# Reading a nanobody interface, swap by swap

The target is a DUF167 domain-containing protein from Spirochaetia.

Target sequence: MRSLRVTVKPNCKTVGIEKPDPDHWIVKVREPATEGKANRAVILAVARELEVPPSSVTIHRGEKGKEKQLRII

Starting nanobody (numbered sequentially, without an antibody scheme): EVQLVESGGGVVQPGGSLRLSCAASGFTVSSNIMYWYRQAAGIERELIASIFRSGRTTYVDSVKGRFTISRDNSENTMYLQMNSLRAEDTGLYYCAALVPSSLGIDTYWGQGTLVTVSS

The predicted pose of the binder on its target:
Amino acid sequence: MRSLRVTVKPNCKTVGIEKPDPDHWIVKVREPATEGKANRAVILAVARELEVPPSSVTIHRGEKGKEKQLRII
Amino acid sequence: EVQLVESGGGVVQPGGSLRLSCAASGFTVSSNIMYWYRQAAGIERELIASIFRSGRTTYVDSVKGRFTISRDNSENTMYLQMNSLRAEDTGLYYCAALVPSSLGIDTYWGQGTLVTVSS
């Protein structure tokens, strides 16, 4: 198991992270899915949760979809 | 080789207490995010407590004020102190760790320890 799977819920009134598994997070963000806004919000939320710099977090797969694979470092 | 081994489960009466242990090898508990999950029969496993590298802790509402996650770096072990136990706390308790690697994050699980709360 080598990456973090993220299911993104954009346009949420309440932000947060649910973790049905340690390597599968459901990330709720206020931002819409347009213009990469939700992607940036996901990166910031994941970085904050992992206590790492945002530059350490990249979207490896699924940049345009709600199902993403993220890499750290 | 990374390993997590849970212990401390057992049978207790409602209102009782147990302390679960998660002994780690192959990584340092204080350097990684660690979790306790539980799974009752016939339902999905749920996250109940987390401890972060900084020492910050979070809990699911149903255990707040009753359960305390902690760690002892000299023993490389994470703990879950479970007080005021209720029948709905019955289940298999797993520890888990997110361990960063050069290519991403690896997840490790223990095999679980059974907690039964019954009168």
């Amino acid at each position: 198991m080598r990456s973090l799977r993220v299911t993104v819920k954009p346009n949420c009134k309440t932000v947060g992270i649910e973790k049905p598994d340690p390597d599968h997070w459901i990330v709720k963000v206020r931002e819409p899915a347009t213009e990469g806004k939700a992607n940036r919000a996901v990166i910031l939320a994941v970085a904050r949760e992992l206590e790492v710099p945002p530059s350490s977090v990249t979207i490896h797969r699924g940049e345009k979809g709600k199902e993403k694979q993220l890499r750290i470092i | 080789e990374v390993q997590l081994v849970e212990s401390g489960g057992g049978v207790v009466q409602p209102g009782g207490s147990l302390r679960l242990s998660c002994a780690a090898s192959g990584f340092t508990v204080s350097s990684n995010i660690m979790y306790w999950y539980r799974q009752a029969a016939g339902i999905e496993r749920e996250l109940i407590a987390s401890i972060f590298r900084s020492g910050r802790t979070t809990y699911v509402d149903s255990v707040k004020g009753r359960f305390t996650i902690s760690r002892d770096n000299s023993e490389n072990t994470m703990y879950l102190q479970m007080n005021s136990l209720r029948a709905e706390d019955t289940g298999l308790y797993y520890c888990a760790a997110l361990v960063p690697s050069s290519l991403g994050i690896d997840t490790y699980w223990g095999q679980g320890t059974l907690v039964t709360v019954s009168s």

All structures and binding effects here are computed estimates that would need confirming by experiment.

## 1. L103D + T107R

Both swaps fall in the binder's CDR3 loop, where L103 makes a backbone hydrogen bond to target R71 and T107 rests against target P22 and D23. The pair is expected to weaken binding sharply, so the starting design remains the current lead.

No reliable bound structure emerges. Either new charge could be responsible.

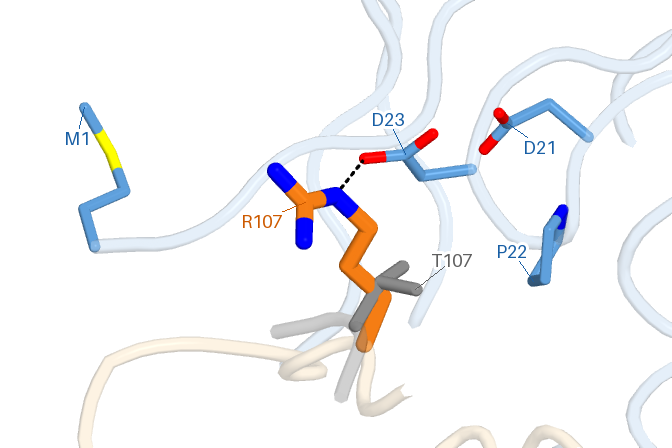
T107R near target M1, D21, P22 and D23, with the old side chain gray, the new one orange and target residues blue. These views use one predicted model apiece and draw its polar contacts as dashes; the text follows the consensus of the predictions, so the two can differ.

## 2. T107A

This time T107, the binder threonine against target P22 and D23, changes alone. Predicted affinity improves, and the variant becomes the current lead.

Alanine keeps both contacts. Binder W109 gains target D21, binder L98 shifts from target P22 to D23, and binder I105 loses target L50. A smaller side chain may let this target loop settle more comfortably.

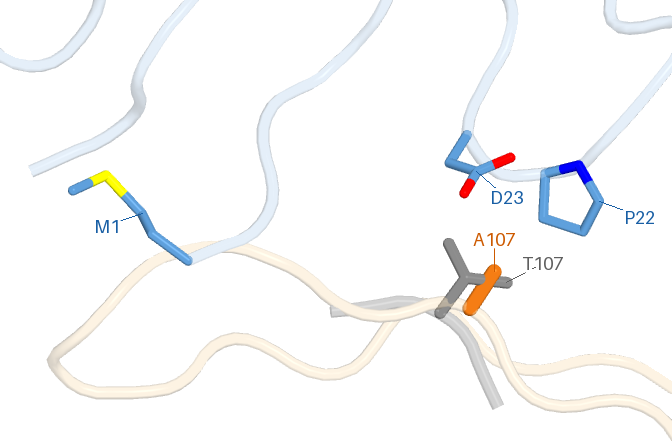
T107A beside target M1, P22 and D23.

## 3. I105L

In the current lead, I105 of CDR3 shares a backbone-to-backbone hydrogen bond with target R2. For this binder, I105L is modelled as roughly neutral for binding, and isoleucine stays.

Leucine lies against target L50 and I72. Those greasy neighbors should suit it, but the contacts bring no clear advantage.

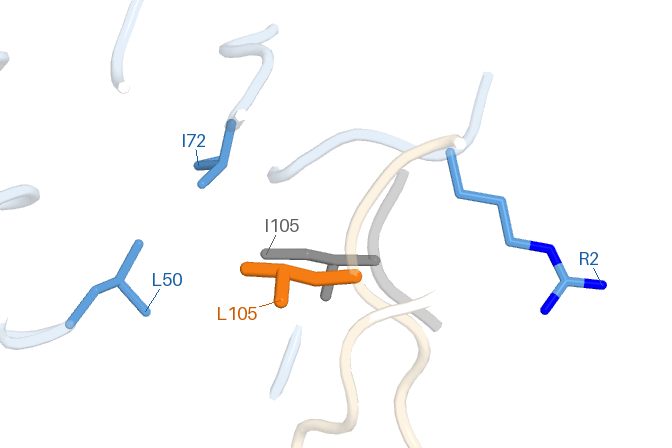
I105L with target R2, L50 and I72.

## 4. L98D + D106E

Within CDR3, L98 leans on target D23 and D106 on target R2. The predicted outcome of swapping both is a large loss of affinity, and neither swap is kept.

The variant has no dependable binding geometry. An aspartate beside target D23 could be repelled, though that effect cannot be separated from D106E.

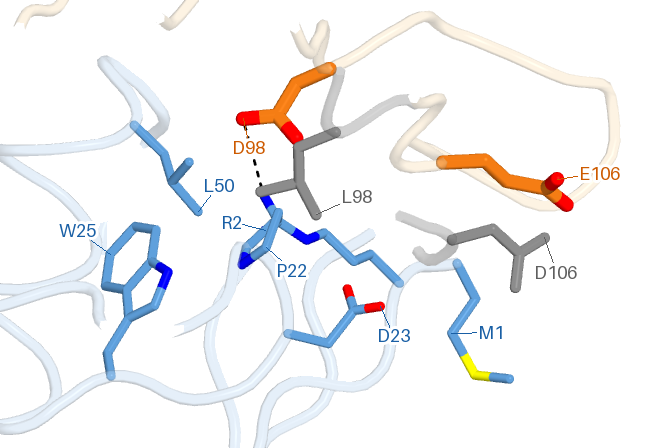
L98D + D106E among target M1, R2, P22, D23, W25 and L50.

## 5. S54N

S54, in the binder's CDR2, hydrogen-bonds to target E51 through both backbone and side chain. Introducing asparagine lowers computed affinity, so serine remains.

N54 only grazes target E51. Binder R53 picks up a salt bridge to that glutamate, while binder L98 loses target D23. Giving up the hydrogen bonds at position 54 probably outweighs the new bridge.

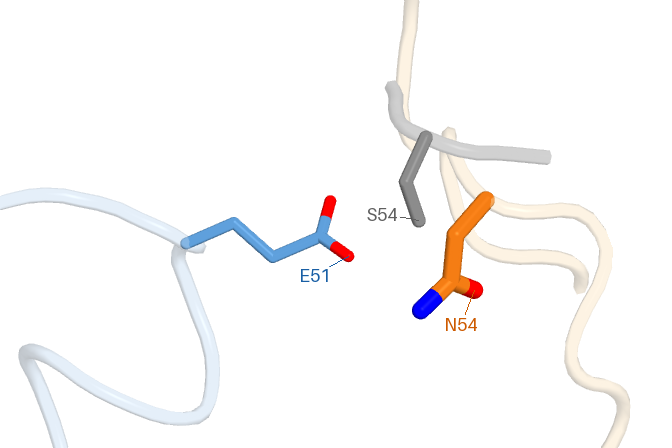
S54N next to target E51.

## 6. I105D

Aspartate now replaces binder I105, whose backbone pairs with that of target R2. The swap is expected to weaken binding greatly and is set aside.

There is no trustworthy complex to inspect. Since leucine is tolerated here, the likely problem is forcing a charge toward the nonpolar target residues L50 and I72.

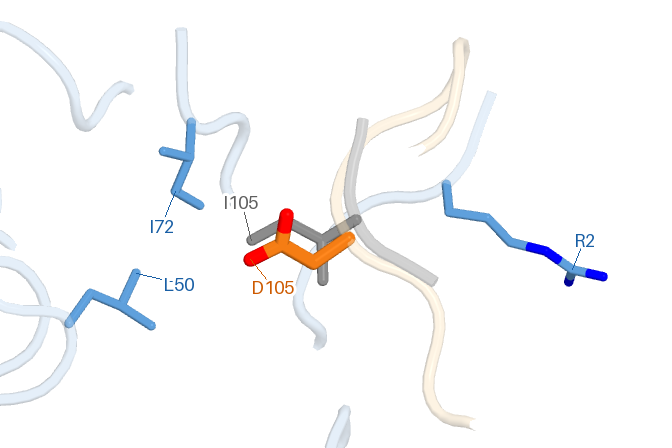
I105D laid onto the earlier design's pose, near target R2, L50 and I72.

## 7. Y35R

Y35 in CDR1 hydrogen-bonds to target K19 and presses against both that lysine and target P22. Predicted affinity with arginine is severely compromised, and the current lead stands.

No convincing bound arrangement is found. Trading an aromatic ring for a positive charge beside a lysine plausibly costs packing and adds repulsion.

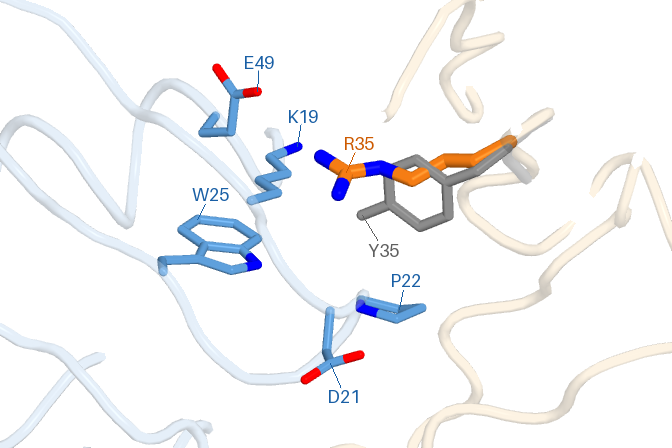
Y35R laid onto the earlier design's pose, with target K19, D21, P22, W25 and E49.

## 8. A96I + I105L

In CDR3, A96 just brushes target P22, while I105 has its backbone bond to target R2. For this binder, the combination is predicted to hinder binding, and it is dropped.

I96 now meets target P22, and L105 meets target L50 and I72. Binder L98 moves from target D23 back to P22, and binder W109 loses target D21, reversing shifts seen with T107A. Because I105L alone is neutral, crowding by the larger residue at 96 is the likelier cause.

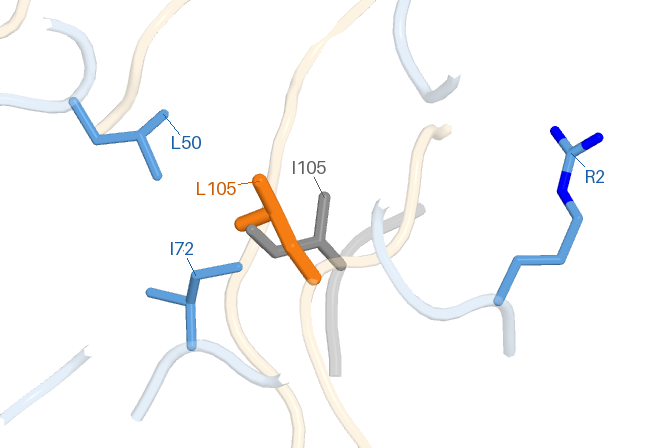
The I105L swap of this pair, with target R2, L50 and I72.

## 9. G104P

G104 in CDR3 has only glancing contact with target R2. The predicted outcome for proline is essentially no change in affinity, so glycine stays.

P104 rests on target M1. Proline restricts the backbone, so its acceptance suggests that glycine's flexibility is dispensable here.

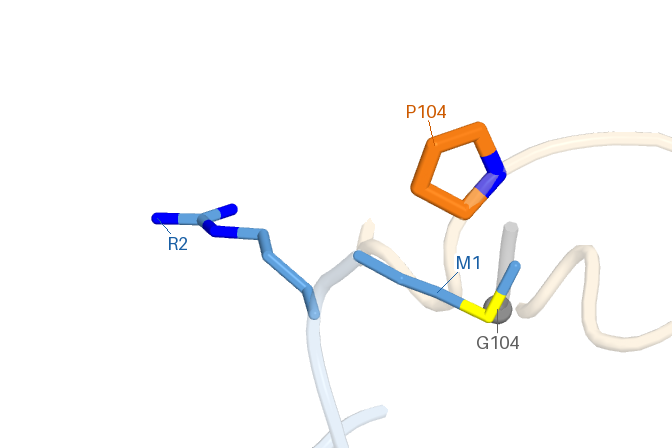
G104P beside target M1 and R2.

## 10. Y35F + F52Y

One ring loses a hydroxyl and another gains one. Y35 in CDR1 touches target K19 and P22, hydrogen-bonding to the lysine, while F52 in CDR2 lies against target E49 and E51. Introducing both swaps increases predicted affinity, making this the current lead.

F35 keeps its packing but gives up the hydrogen bond. Y52 bonds to both K19 and E49 of the target, and binder Y37 gains contact with target P20. The hydroxyl may be more useful at 52, although neither swap is tested alone.

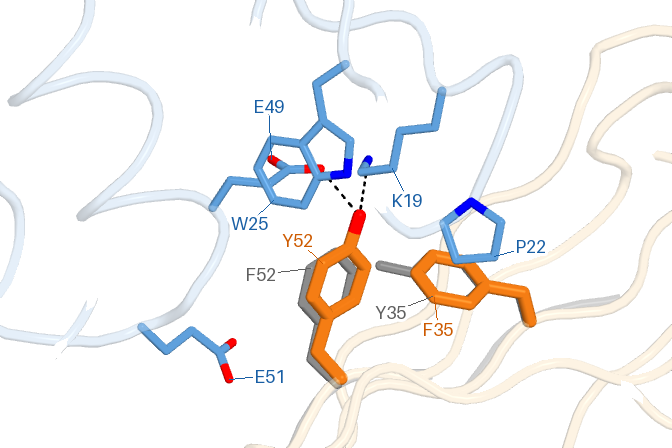
Y35F + F52Y around target K19, P22, W25, E49 and E51.

## 11. P100L

P100 in CDR3 makes no lasting contact with the target. P100L is expected to improve binding substantially, and it joins the current lead.

L100 only skims target L50 and V52, while binder I105 gains packing against target I72. These modest contacts do not explain so large an effect. Removing proline's constraint may let the loop take a better shape.

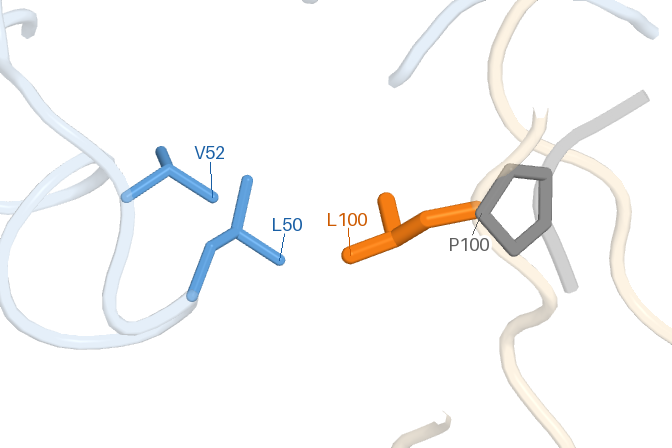
P100L near target L50 and V52.

## 12. L98W

Binder L98 now sits against target D23 and W25. With tryptophan there, modelled affinity is heavily compromised, so leucine is retained.

W98 touches target L4, P22 and D23 but no longer target W25. The bulky ring probably fits this space poorly, even though it finds new neighbors.

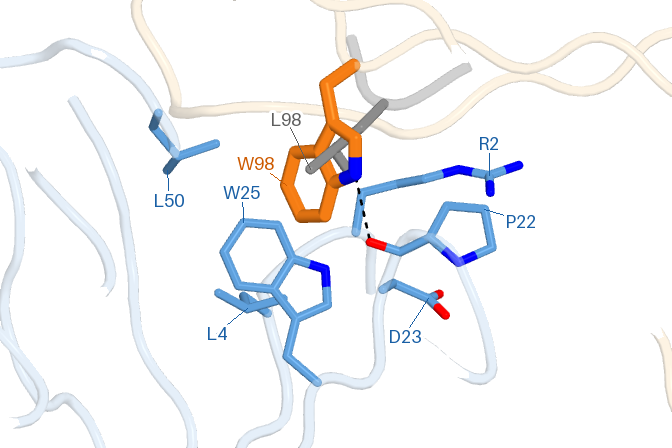
L98W among target R2, L4, P22, D23, W25 and L50.

## 13. I33R + L98F

I33 in CDR1 contacts target L50, and L98 in CDR3 contacts target D23 and W25. For this binder, the two swaps are predicted to hinder binding badly, and neither goes forward.

The complex cannot be placed with confidence. A charge against target L50 and a rigid ring at binder position 98 are both plausible culprits.

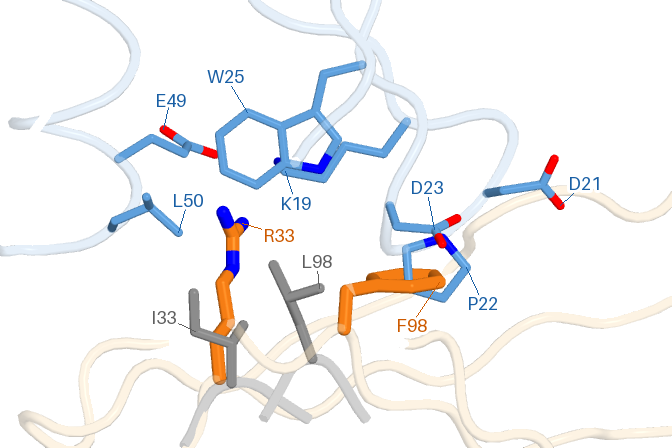
I33R + L98F laid onto the earlier design's pose, with target residues including D23, W25, E49 and L50.

## 14. R53Y + L100V

R53 in CDR2 hydrogen-bonds to the backbone of target L50 and E51, and its own backbone bonds to that glutamate. Binder L100 lightly touches target L50 and V52. The predicted outcome is a loss of affinity, leaving the current lead in place.

Y53 scarcely reaches target E51, while V100 settles against target I72. Binder R56 and I105 gain hydrogen bonds to the target backbone at E49 and R2, respectively. Losing the R53 bonds may outweigh these gains, but valine could also contribute.

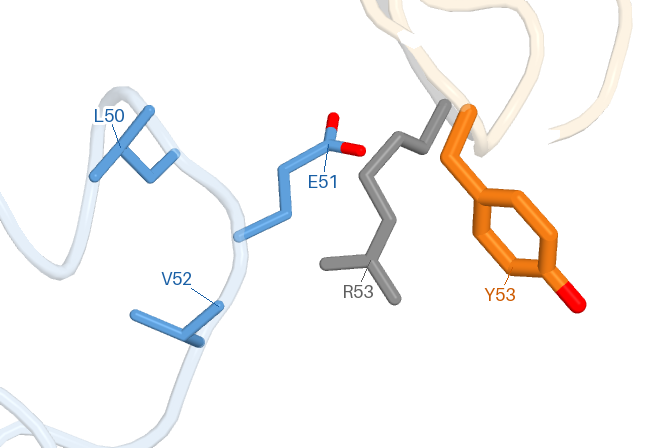
R53Y beside target L50, E51 and V52.

## 15. I105M

Binder I105 currently nestles against target I72. Introducing methionine leaves computed affinity about the same, and the swap is not adopted.

M105 reaches target S3, L4, L50, R71 and I72. Taken with the leucine and aspartate variants, this suggests that nonpolar character matters more here than exact shape.

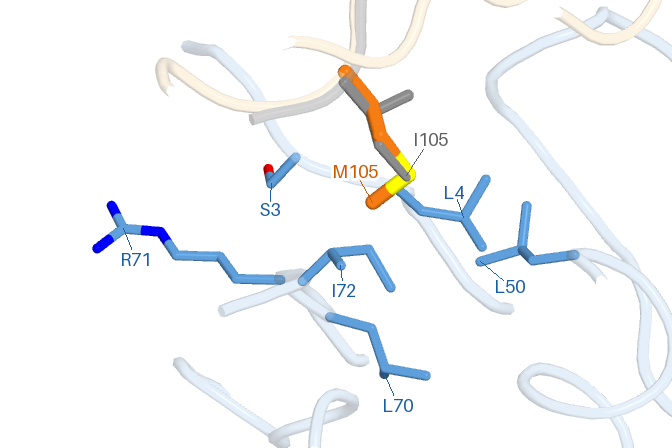
I105M with target S3, L4, L50, L70, R71 and I72.

## 16. L98R

Arginine takes the place of binder L98, the neighbor of target D23 and W25. The swap is expected to weaken binding drastically and is discarded.

R98 forms a salt bridge with target D23 and contacts target P22, hydrogen-bonding to its backbone. Binder A96 also reaches that proline. However, the contact with target W25 disappears, as does the bridge from binder R56 to target E51. New polar bonds apparently cannot replace a compact nonpolar fit.

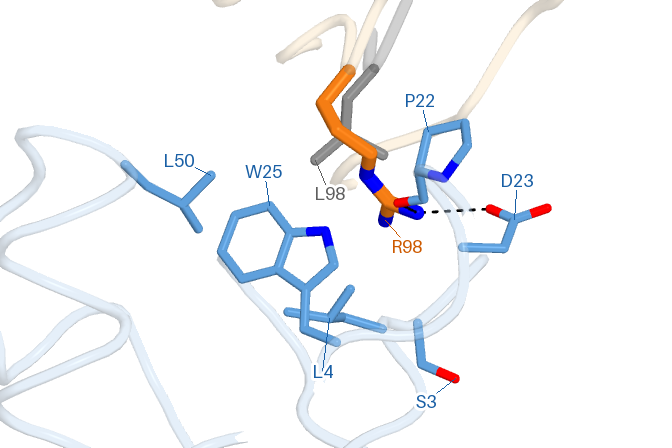
L98R among target S3, L4, P22, D23, W25 and L50.

## 17. R56K + L103H

R56 in CDR2 forms salt bridges with target E49 and E51, whereas L103 in CDR3 now only grazes target R2. Predicted affinity for the pair is essentially unaltered, and the current lead holds.

K56 has no stable target contact, and H103 stays as peripheral as leucine. The bridges may be worth little, perhaps because water competes for these charges.

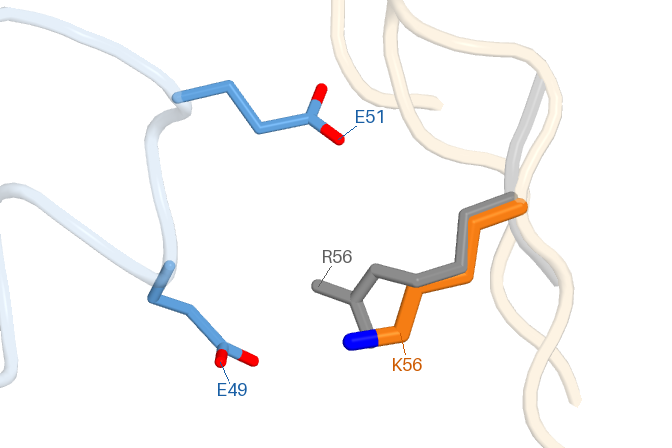
R56K near target E49 and E51.

## 18. S54D

Binder S54, hydrogen-bonded to target E51, becomes aspartate. For this binder, the swap is predicted to be about neutral for binding, so serine stays.

D54 rests against target E51 and keeps the backbone hydrogen bond despite the like charges. Binder R53 gains contact with that glutamate, binder R56 loses its bridge to it, and binder L47 leaves target K19. Asparagine loses the backbone bond and fares worse, so that bond may be what counts.

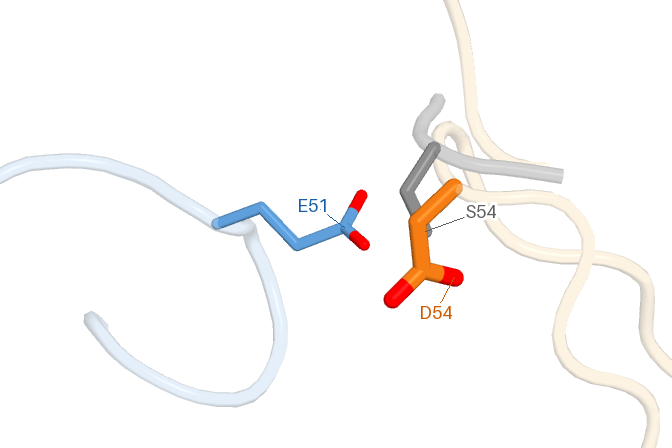
S54D next to target E51.

## 19. R56K + L98V

This variant changes binder R56, bridged to target E49 and E51, along with binder L98, against target D23 and W25. The predicted outcome is no appreciable change in affinity, and neither swap is carried forward.

K56 again disengages. V98 and binder A96 touch target P22, and binder Y52 loses its bond to target K19. Position 98 seems to accept a smaller aliphatic side chain.

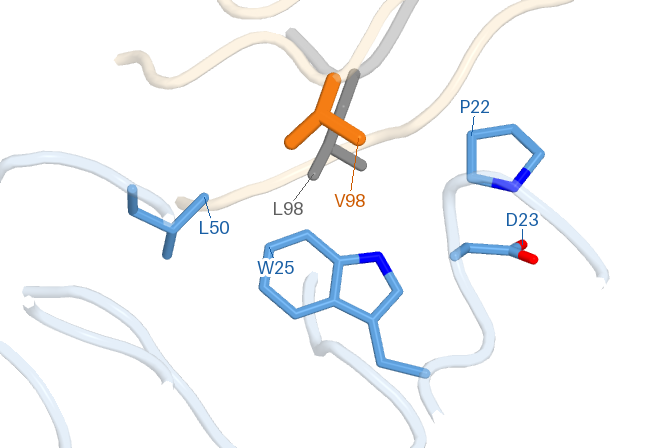
L98V with target P22, D23, W25 and L50.

## What this target wants from a binder

The best design overall carries Y35F + F52Y + P100L + T107A and is predicted to bind far better than the start, with a confidently modelled interface.

Final sequence: EVQLVESGGGVVQPGGSLRLSCAASGFTVSSNIMFWYRQAAGIERELIASIYRSGRTTYVDSVKGRFTISRDNSENTMYLQMNSLRAEDTGLYYCAALVLSSLGIDAYWGQGTLVTVSS

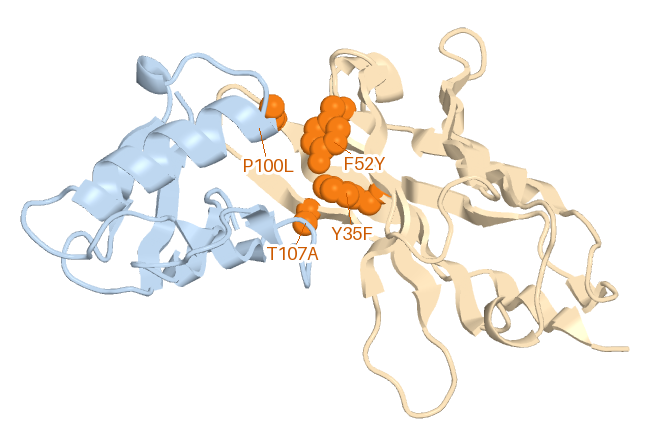
The whole final complex, with the target pale blue, the binder pale orange and side chains that differ from the start as orange spheres.

Around the target loop from K19 to D23, the predictions favor aromatic packing from binder F35, Y37 and W109, with small alanines at 96 and 107. Binder position 98 does best with a compact aliphatic residue, leucine or apparently valine.

Near target E49 and E51, they favor hydrogen bonds from CDR2: tyrosine at 52 (tested together with F35), arginine at 53, and a residue at 54 that preserves the backbone bond. The salt bridges of binder R56 look optional.

Facing target L50 and I72, they favor nonpolar side chains. The binder keeps isoleucine at 33, accepts isoleucine, leucine or methionine at 105, and strongly prefers leucine to proline at 100.

The predictions argue against arginine at binder positions 35 and 98, tryptophan at 98, aspartate at 105, asparagine at 54 and probably extra bulk at 96. They appear to reward a comfortable fit more than additional contacts.